Engineer: The target is an ImmA/IrrE family metallo-endopeptidase from an unclassified Clostridium, possibly one domain of it: MKNIPLRVKNLVKKYGTRDPFLLASCLNLNVKFLEYSDNTKGYYIKVGKNKFVIINSNLTEDEKRVVLAHEIGHAVMHSSKEIHFLRENTLFPKGRHENEANKFAAELLIDLNIIDKCYIEELSLEQLARFMMVPKELIELKFQK

The starting design is a 69-residue minibinder: NLDFSGMNRAEKLVLSETLYKQLGLSAIALDDAEDAGASPEVVNAIMREIYRLARDAKRLQRDIYGPDN

Modelled complex:
Amino acid sequence: MKNIPLRVKNLVKKYGTRDPFLLASCLNLNVKFLEYSDNTKGYYIKVGKNKFVIINSNLTEDEKRVVLAHEIGHAVMHSSKEIHFLRENTLFPKGRHENEANKFAAELLIDLNIIDKCYIEELSLEQLARFMMVPKELIELKFQK
Amino acid sequence: NLDFSGMNRAEKLVLSETLYKQLGLSAIALDDAEDAGASPEVVNAIMREIYRLARDAKRLQRDIYGPDN
């Protein structure tokens, strides 16, 4: 099992941001927004050294952040093949590498250090998700060891 | 290989969208071919197309936005 919280911590320290759009630029990812009328959320495509992230322009801004954070996870952790292609039809796809990318996104987008501990302890997962403006699934992943 | 030197910015942006869509479609075709057990010749042809599209998309991105994109 990769130490995903530590990898995210080191990445944020290195580039000084948790904003996935800024981080993608720092990592030289080729990000494009394209319109898709179906359930496509985005693509991750690695071709040699070049890493392409395509995000459905019809997503909400919050969903775009989640998809991009997920794809950054693949770019950082799953770059072993010469050509690697992943199509994302849901915000939280299943599979070992997908689970790692979901955990990466949760660790990146949720910084609990900015919230008072007693406030966290009083909120339900649903309430915390609303406060943090992220899907409940990311909150669940953040508290998963 | 792909020559876009005679295009204005709007034409280049449309071409960039086309290249990214074609790259996605070609990547899907590769997965489908591998799943179907296609010959190495067919698989390699699709891979060559993917490399060409990626190179052209990257070159065009640099032309539109500069070397940092």

Where does it sit?

Analyst: Its helices 1 and 2 lie against a site made mostly of target strands, including hydrophobic L34, I45, V47, F52, I54, I83 and F85 and polar N30, K32 and E82. All structures and outcomes here are computed predictions, untested by experiment.

Engineer: Each trial alters the best binder so far, the incumbent. What does Y20S do, in helix 1?

Analyst: The modelled interaction gets much weaker. Binder Y20 rests against target K32, F52 and I54, and with serine no reliable pose emerges. Such a small side chain probably leaves that surface uncovered.

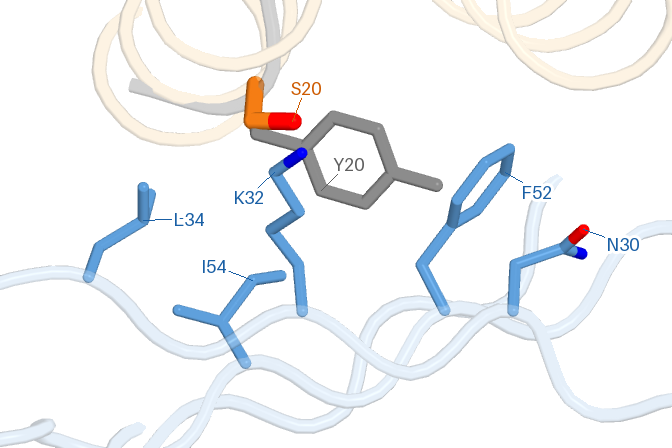
Y20S overlaid on the incumbent's pose near target K32, F52 and I54, with the old side chain gray, the new one orange and target residues blue. The close-ups each come from a single predicted structure, whose polar contacts are dashed; the discussion ignores those that don't recur across predictions.

Engineer: And L23D+A27L, along the same helix?

Analyst: Predicted binding weakens sharply, again without a dependable pose. Binder L23 lies against target I45 and F52, and binder A27 against target F85. Aspartate may bury a charge and leucine may crowd a tight spot, but their effects cannot be separated.

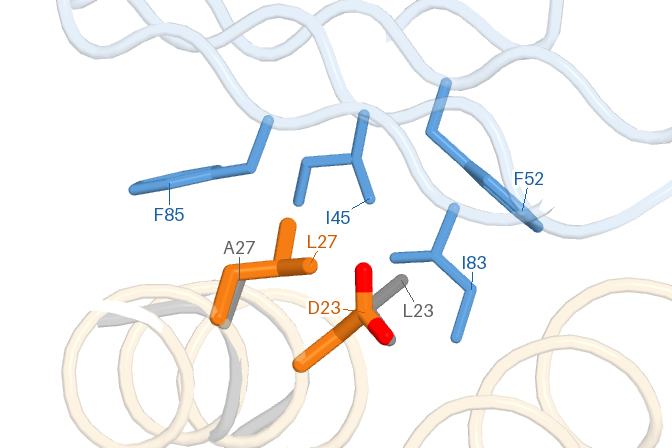
L23D+A27L overlaid on the incumbent's pose near target I45, F52 and F85.

Engineer: What about Y51N, in helix 2?

Analyst: It weakens the modelled interaction. The tyrosine contacts target V47, E82 and I83, hydrogen bonding to E82. Asparagine only grazes V47 and I83, so it seems too short, even though binder D31 now meets target F85.

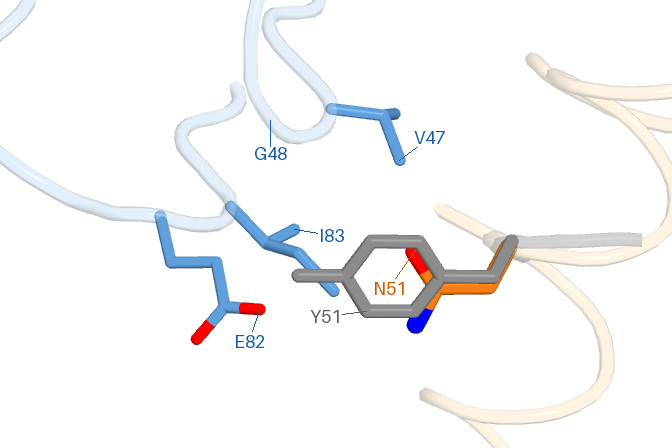
Y51N near target V47, E82 and I83.

Engineer: How does G24L fare, in helix 1?

Analyst: The modelled interaction gets stronger, making this the incumbent. Glycine scarcely reaches target I45 and F85, whereas leucine nestles against target Y43 and F85. Binder A27 also gains target I45, and binder D31 gains target F85. Leucine plausibly fills a hydrophobic gap, and it favors a helix more than glycine does.

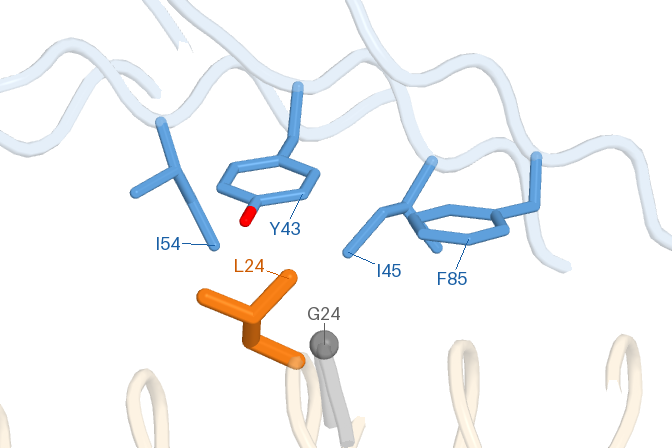
G24L near target Y43, I45, I54 and F85.

Engineer: Does Y65F, late in helix 2, change anything?

Analyst: Predicted binding is about the same, so the incumbent stays. Neither ring keeps a lasting hold on the target, which may explain why the hydroxyl is dispensable. Binder Y20 picks up target N30 without evident benefit.

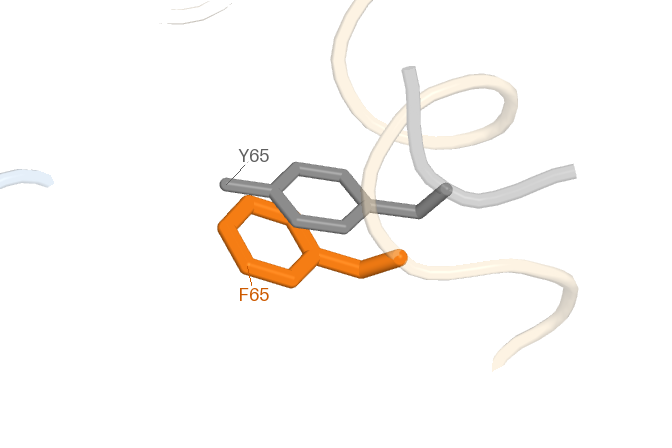
Y65F, with no target residue close enough to draw.

Engineer: What happens with L24G+Q61S?

Analyst: The pair gives a weaker modelled interaction. Glycine gives up leucine's packing against target Y43 and F85, and binder A27 loses target I45. In helix 2, serine drops glutamine's faint touch on target N30. Binder K21 gains a hydrogen bond to the backbone of target E35, but I suspect the lost leucine outweighs it.

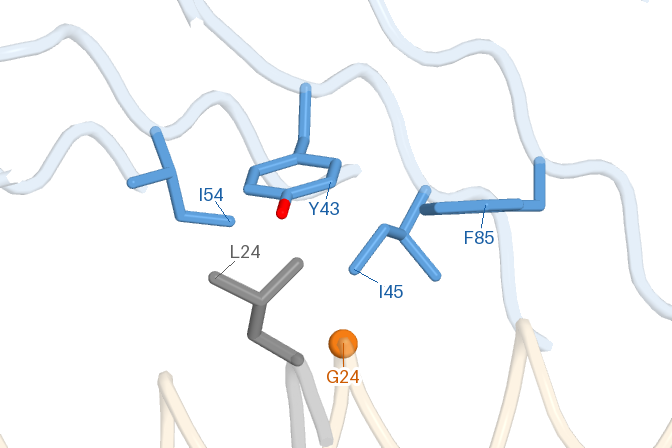
L24G near target Y43, I45, I54 and F85.

Engineer: And Q61S alone?

Analyst: The modelled interaction is essentially unchanged, and the incumbent stands. Brushing target N30 apparently adds little, which points to L24G as the cause of the previous loss.

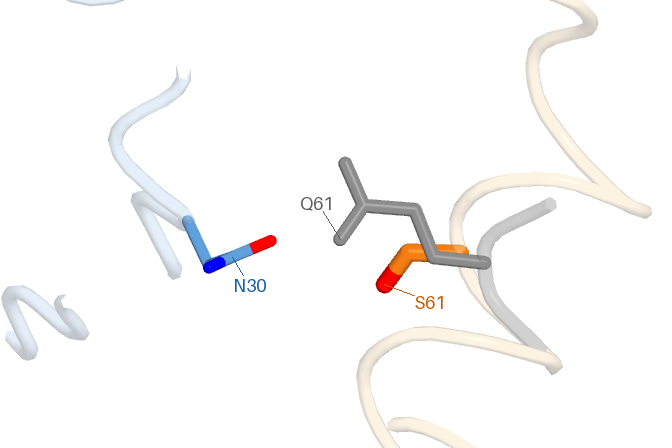
Q61S near target N30.

Engineer: What does Y20F do?

Analyst: Predicted strength holds level, so tyrosine stays. Phenylalanine keeps target K32, F52 and I54 and adds N30, while binder K58 meets target N50. The ring seems to matter more than its hydroxyl.

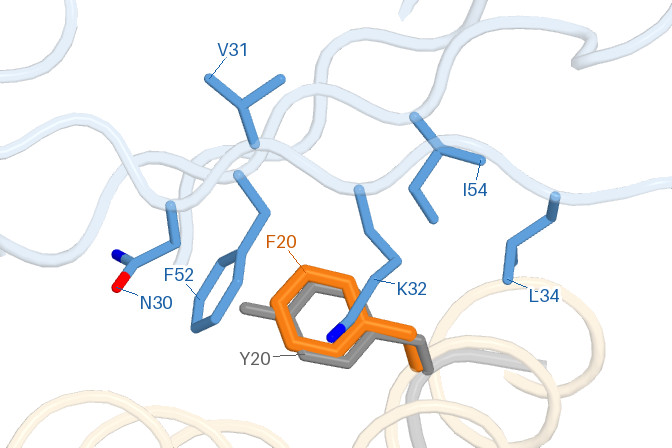
Y20F near target N30, K32, F52 and I54.

Engineer: How about Y51R+A54P, both in helix 2?

Analyst: Together they make the modelled interaction far weaker. Arginine forms a salt bridge with target E82 and keeps I83 but loses V47. Proline retains alanine's contacts with target V47 and F52 and adds N50. Binder K58 hydrogen bonds to target N50, while binder K21 loses target L34. These contacts hardly explain the drop. Proline may strain the helix, as it lacks a backbone amide hydrogen, but this trial doesn't isolate it.

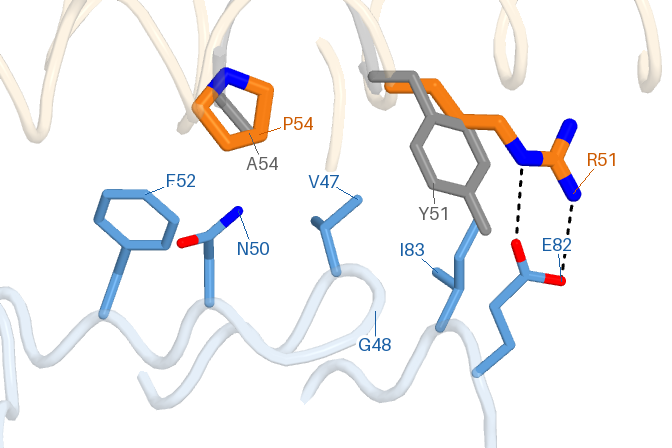
Y51R+A54P near target V47, N50, F52, E82 and I83.

Engineer: What comes of Y20R?

Analyst: A much weaker modelled interaction, with no trustworthy pose. Arginine is long, but it probably substitutes poorly for a ring against target F52 and I54, and it brings positive charge near target K32.

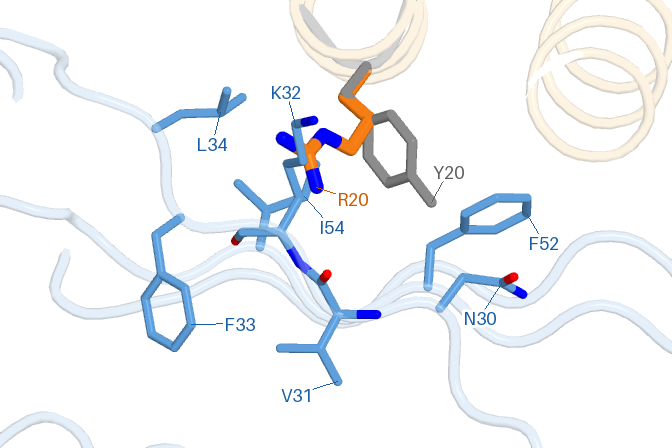
Y20R overlaid on the incumbent's pose near target K32, F52 and I54.

Engineer: And L24G+Y51H?

Analyst: Predicted binding gets far weaker. Glycine only skims target Y43 and F85. Histidine still reaches target V47 and E82, but lacks tyrosine's hydrogen bond and its contact with target I83. Binder S16 loses its hydrogen bond to target K32, and binder A27 loses target I45. The fall exceeds that of L24G+Q61S, suggesting that histidine adds to the cost.

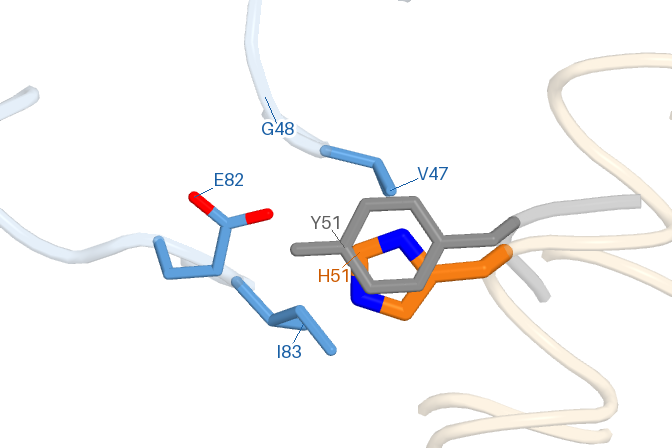
Y51H near target V47, E82 and I83.

Engineer: What about K21R+Y51R, one in each helix?

Analyst: This strengthens the modelled interaction and becomes the incumbent. Binder R21 keeps lysine's contact with target L34 and adds a hydrogen bond to the backbone of target E35. Binder R51 trades tyrosine's packing and hydrogen bond for a salt bridge with target E82. Either could drive the gain. Since R51 is tolerated here, proline looks the likelier cause of the loss with Y51R+A54P.

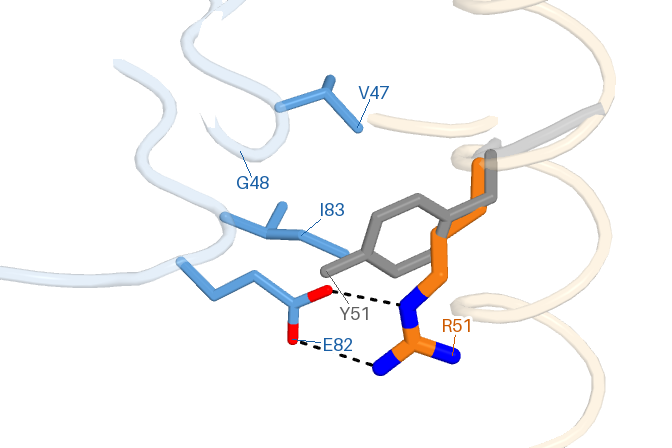
Y51R near target V47, E82 and I83.

Engineer: How does S16M do, in helix 1?

Analyst: The modelled interaction grows stronger, and the substitution is carried forward. Serine's hydrogen bond to target K32 disappears, and methionine makes no persistent contact, so local contacts don't explain the gain. Elsewhere, binder A57, K58 and D68 settle against target F52, N50 and N28, respectively. Methionine might stabilize the helix or shift how the binder sits.

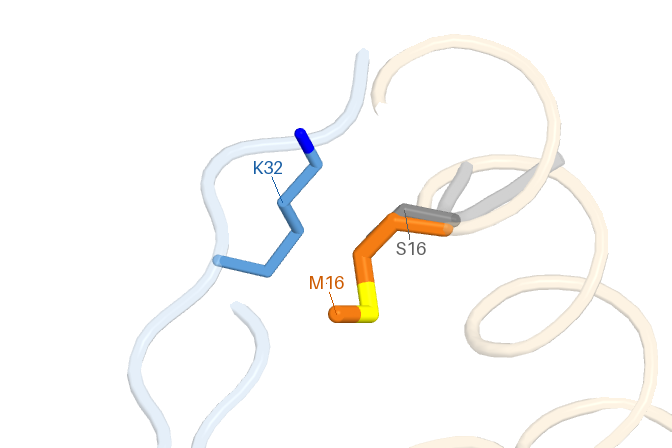
S16M near target K32.

Engineer: What does Y20A+A54V give?

Analyst: Predicted binding is much weaker, and no convincing pose remains. Alanine removes the ring from target K32, F52 and I54, which may be enough, judging by Y20S. Valine adds branched bulk where binder A54 fits against target V47 and F52, but its own effect is unknown.

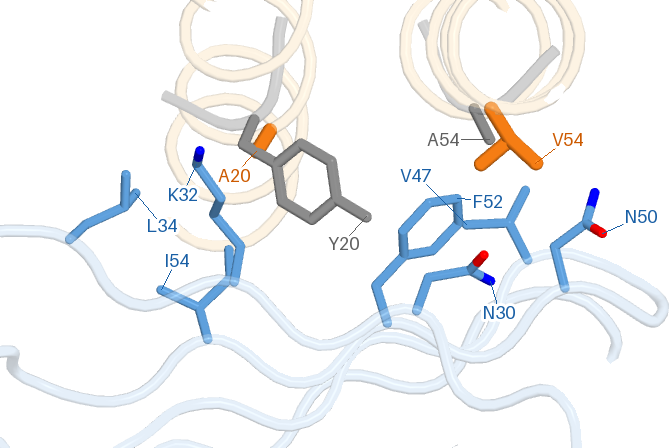
Y20A+A54V overlaid on the incumbent's pose near target K32, V47, F52 and I54.

Engineer: And L24E+M47N?

Analyst: The modelled interaction weakens greatly, leaving the pose uncertain. In the incumbent, binder L24 contacts target Y43, I54 and F85, and binder M47, in helix 2, contacts target I83. Both substitutions put polar groups against hydrophobic surface, so either or both could be responsible.

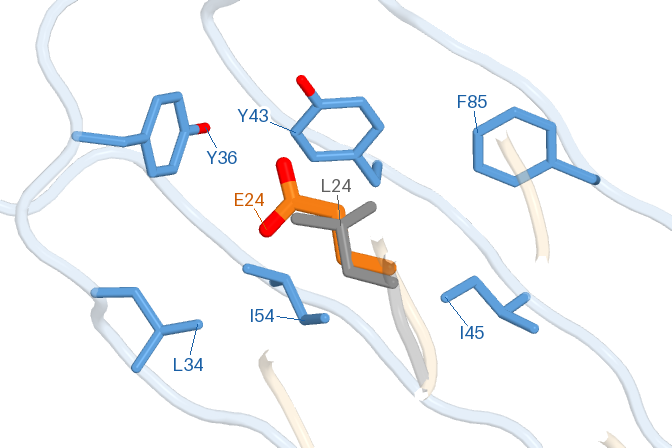
L24E overlaid on the incumbent's pose near target Y43, I54 and F85.

Engineer: What happens with Y20E?

Analyst: The modelled interaction is far weaker, with no credible pose. Glutamate could in principle pair with target K32, but that apparently cannot replace a ring covering target F52 and I54.

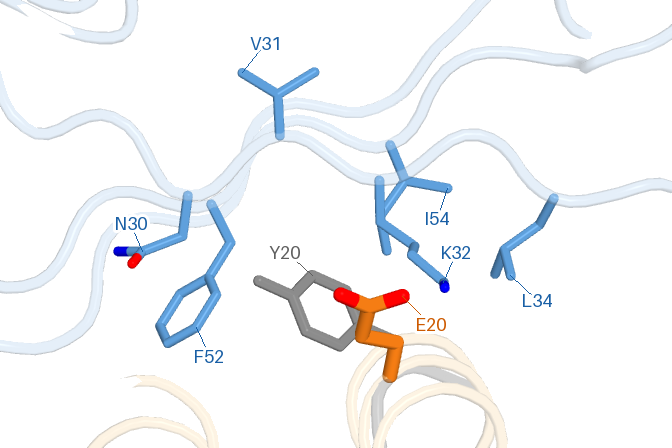
Y20E overlaid on the incumbent's pose near target K32, F52 and I54.

Engineer: Which design comes out best overall?

Analyst: The one with S16M+K21R+G24L+Y51R, whose interface is confidently predicted and whose modelled interaction is far stronger than at the start: NLDFSGMNRAEKLVLMETLYRQLLLSAIALDDAEDAGASPEVVNAIMREIRRLARDAKRLQRDIYGPDN

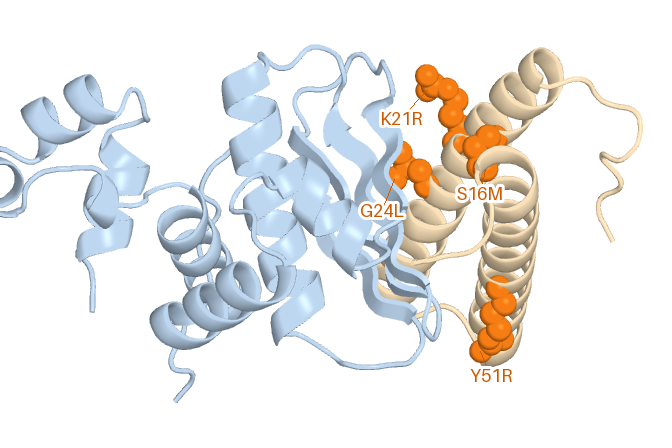
The final complex, with the target pale blue, the binder pale orange and side chains that differ from the start as orange spheres.

Engineer: So what does this target want from a binder?

Analyst: The predictions favor a hydrophobic face on helix 1. Binder position 20 needs an aromatic ring, tyrosine or phenylalanine, against target K32, F52 and I54, and position 24 favors leucine against target Y43, I54 and F85. Binder L23, A27, M47 and A54 extend that packing, though they are changed only in pairs, so their individual importance is uncertain.

Around this core, the predictions favor binder R21 reaching the backbone of target E35 together with binder R51 pairing with target E82. Methionine is preferred to serine at binder position 16, for unclear reasons, while the changes tried at 61 and 65 matter little.

They argue against small or charged residues at binder position 20, glycine at 24 and short polar residues at 51, and, more tentatively, against charges in the hydrophobic face or proline within helix 2.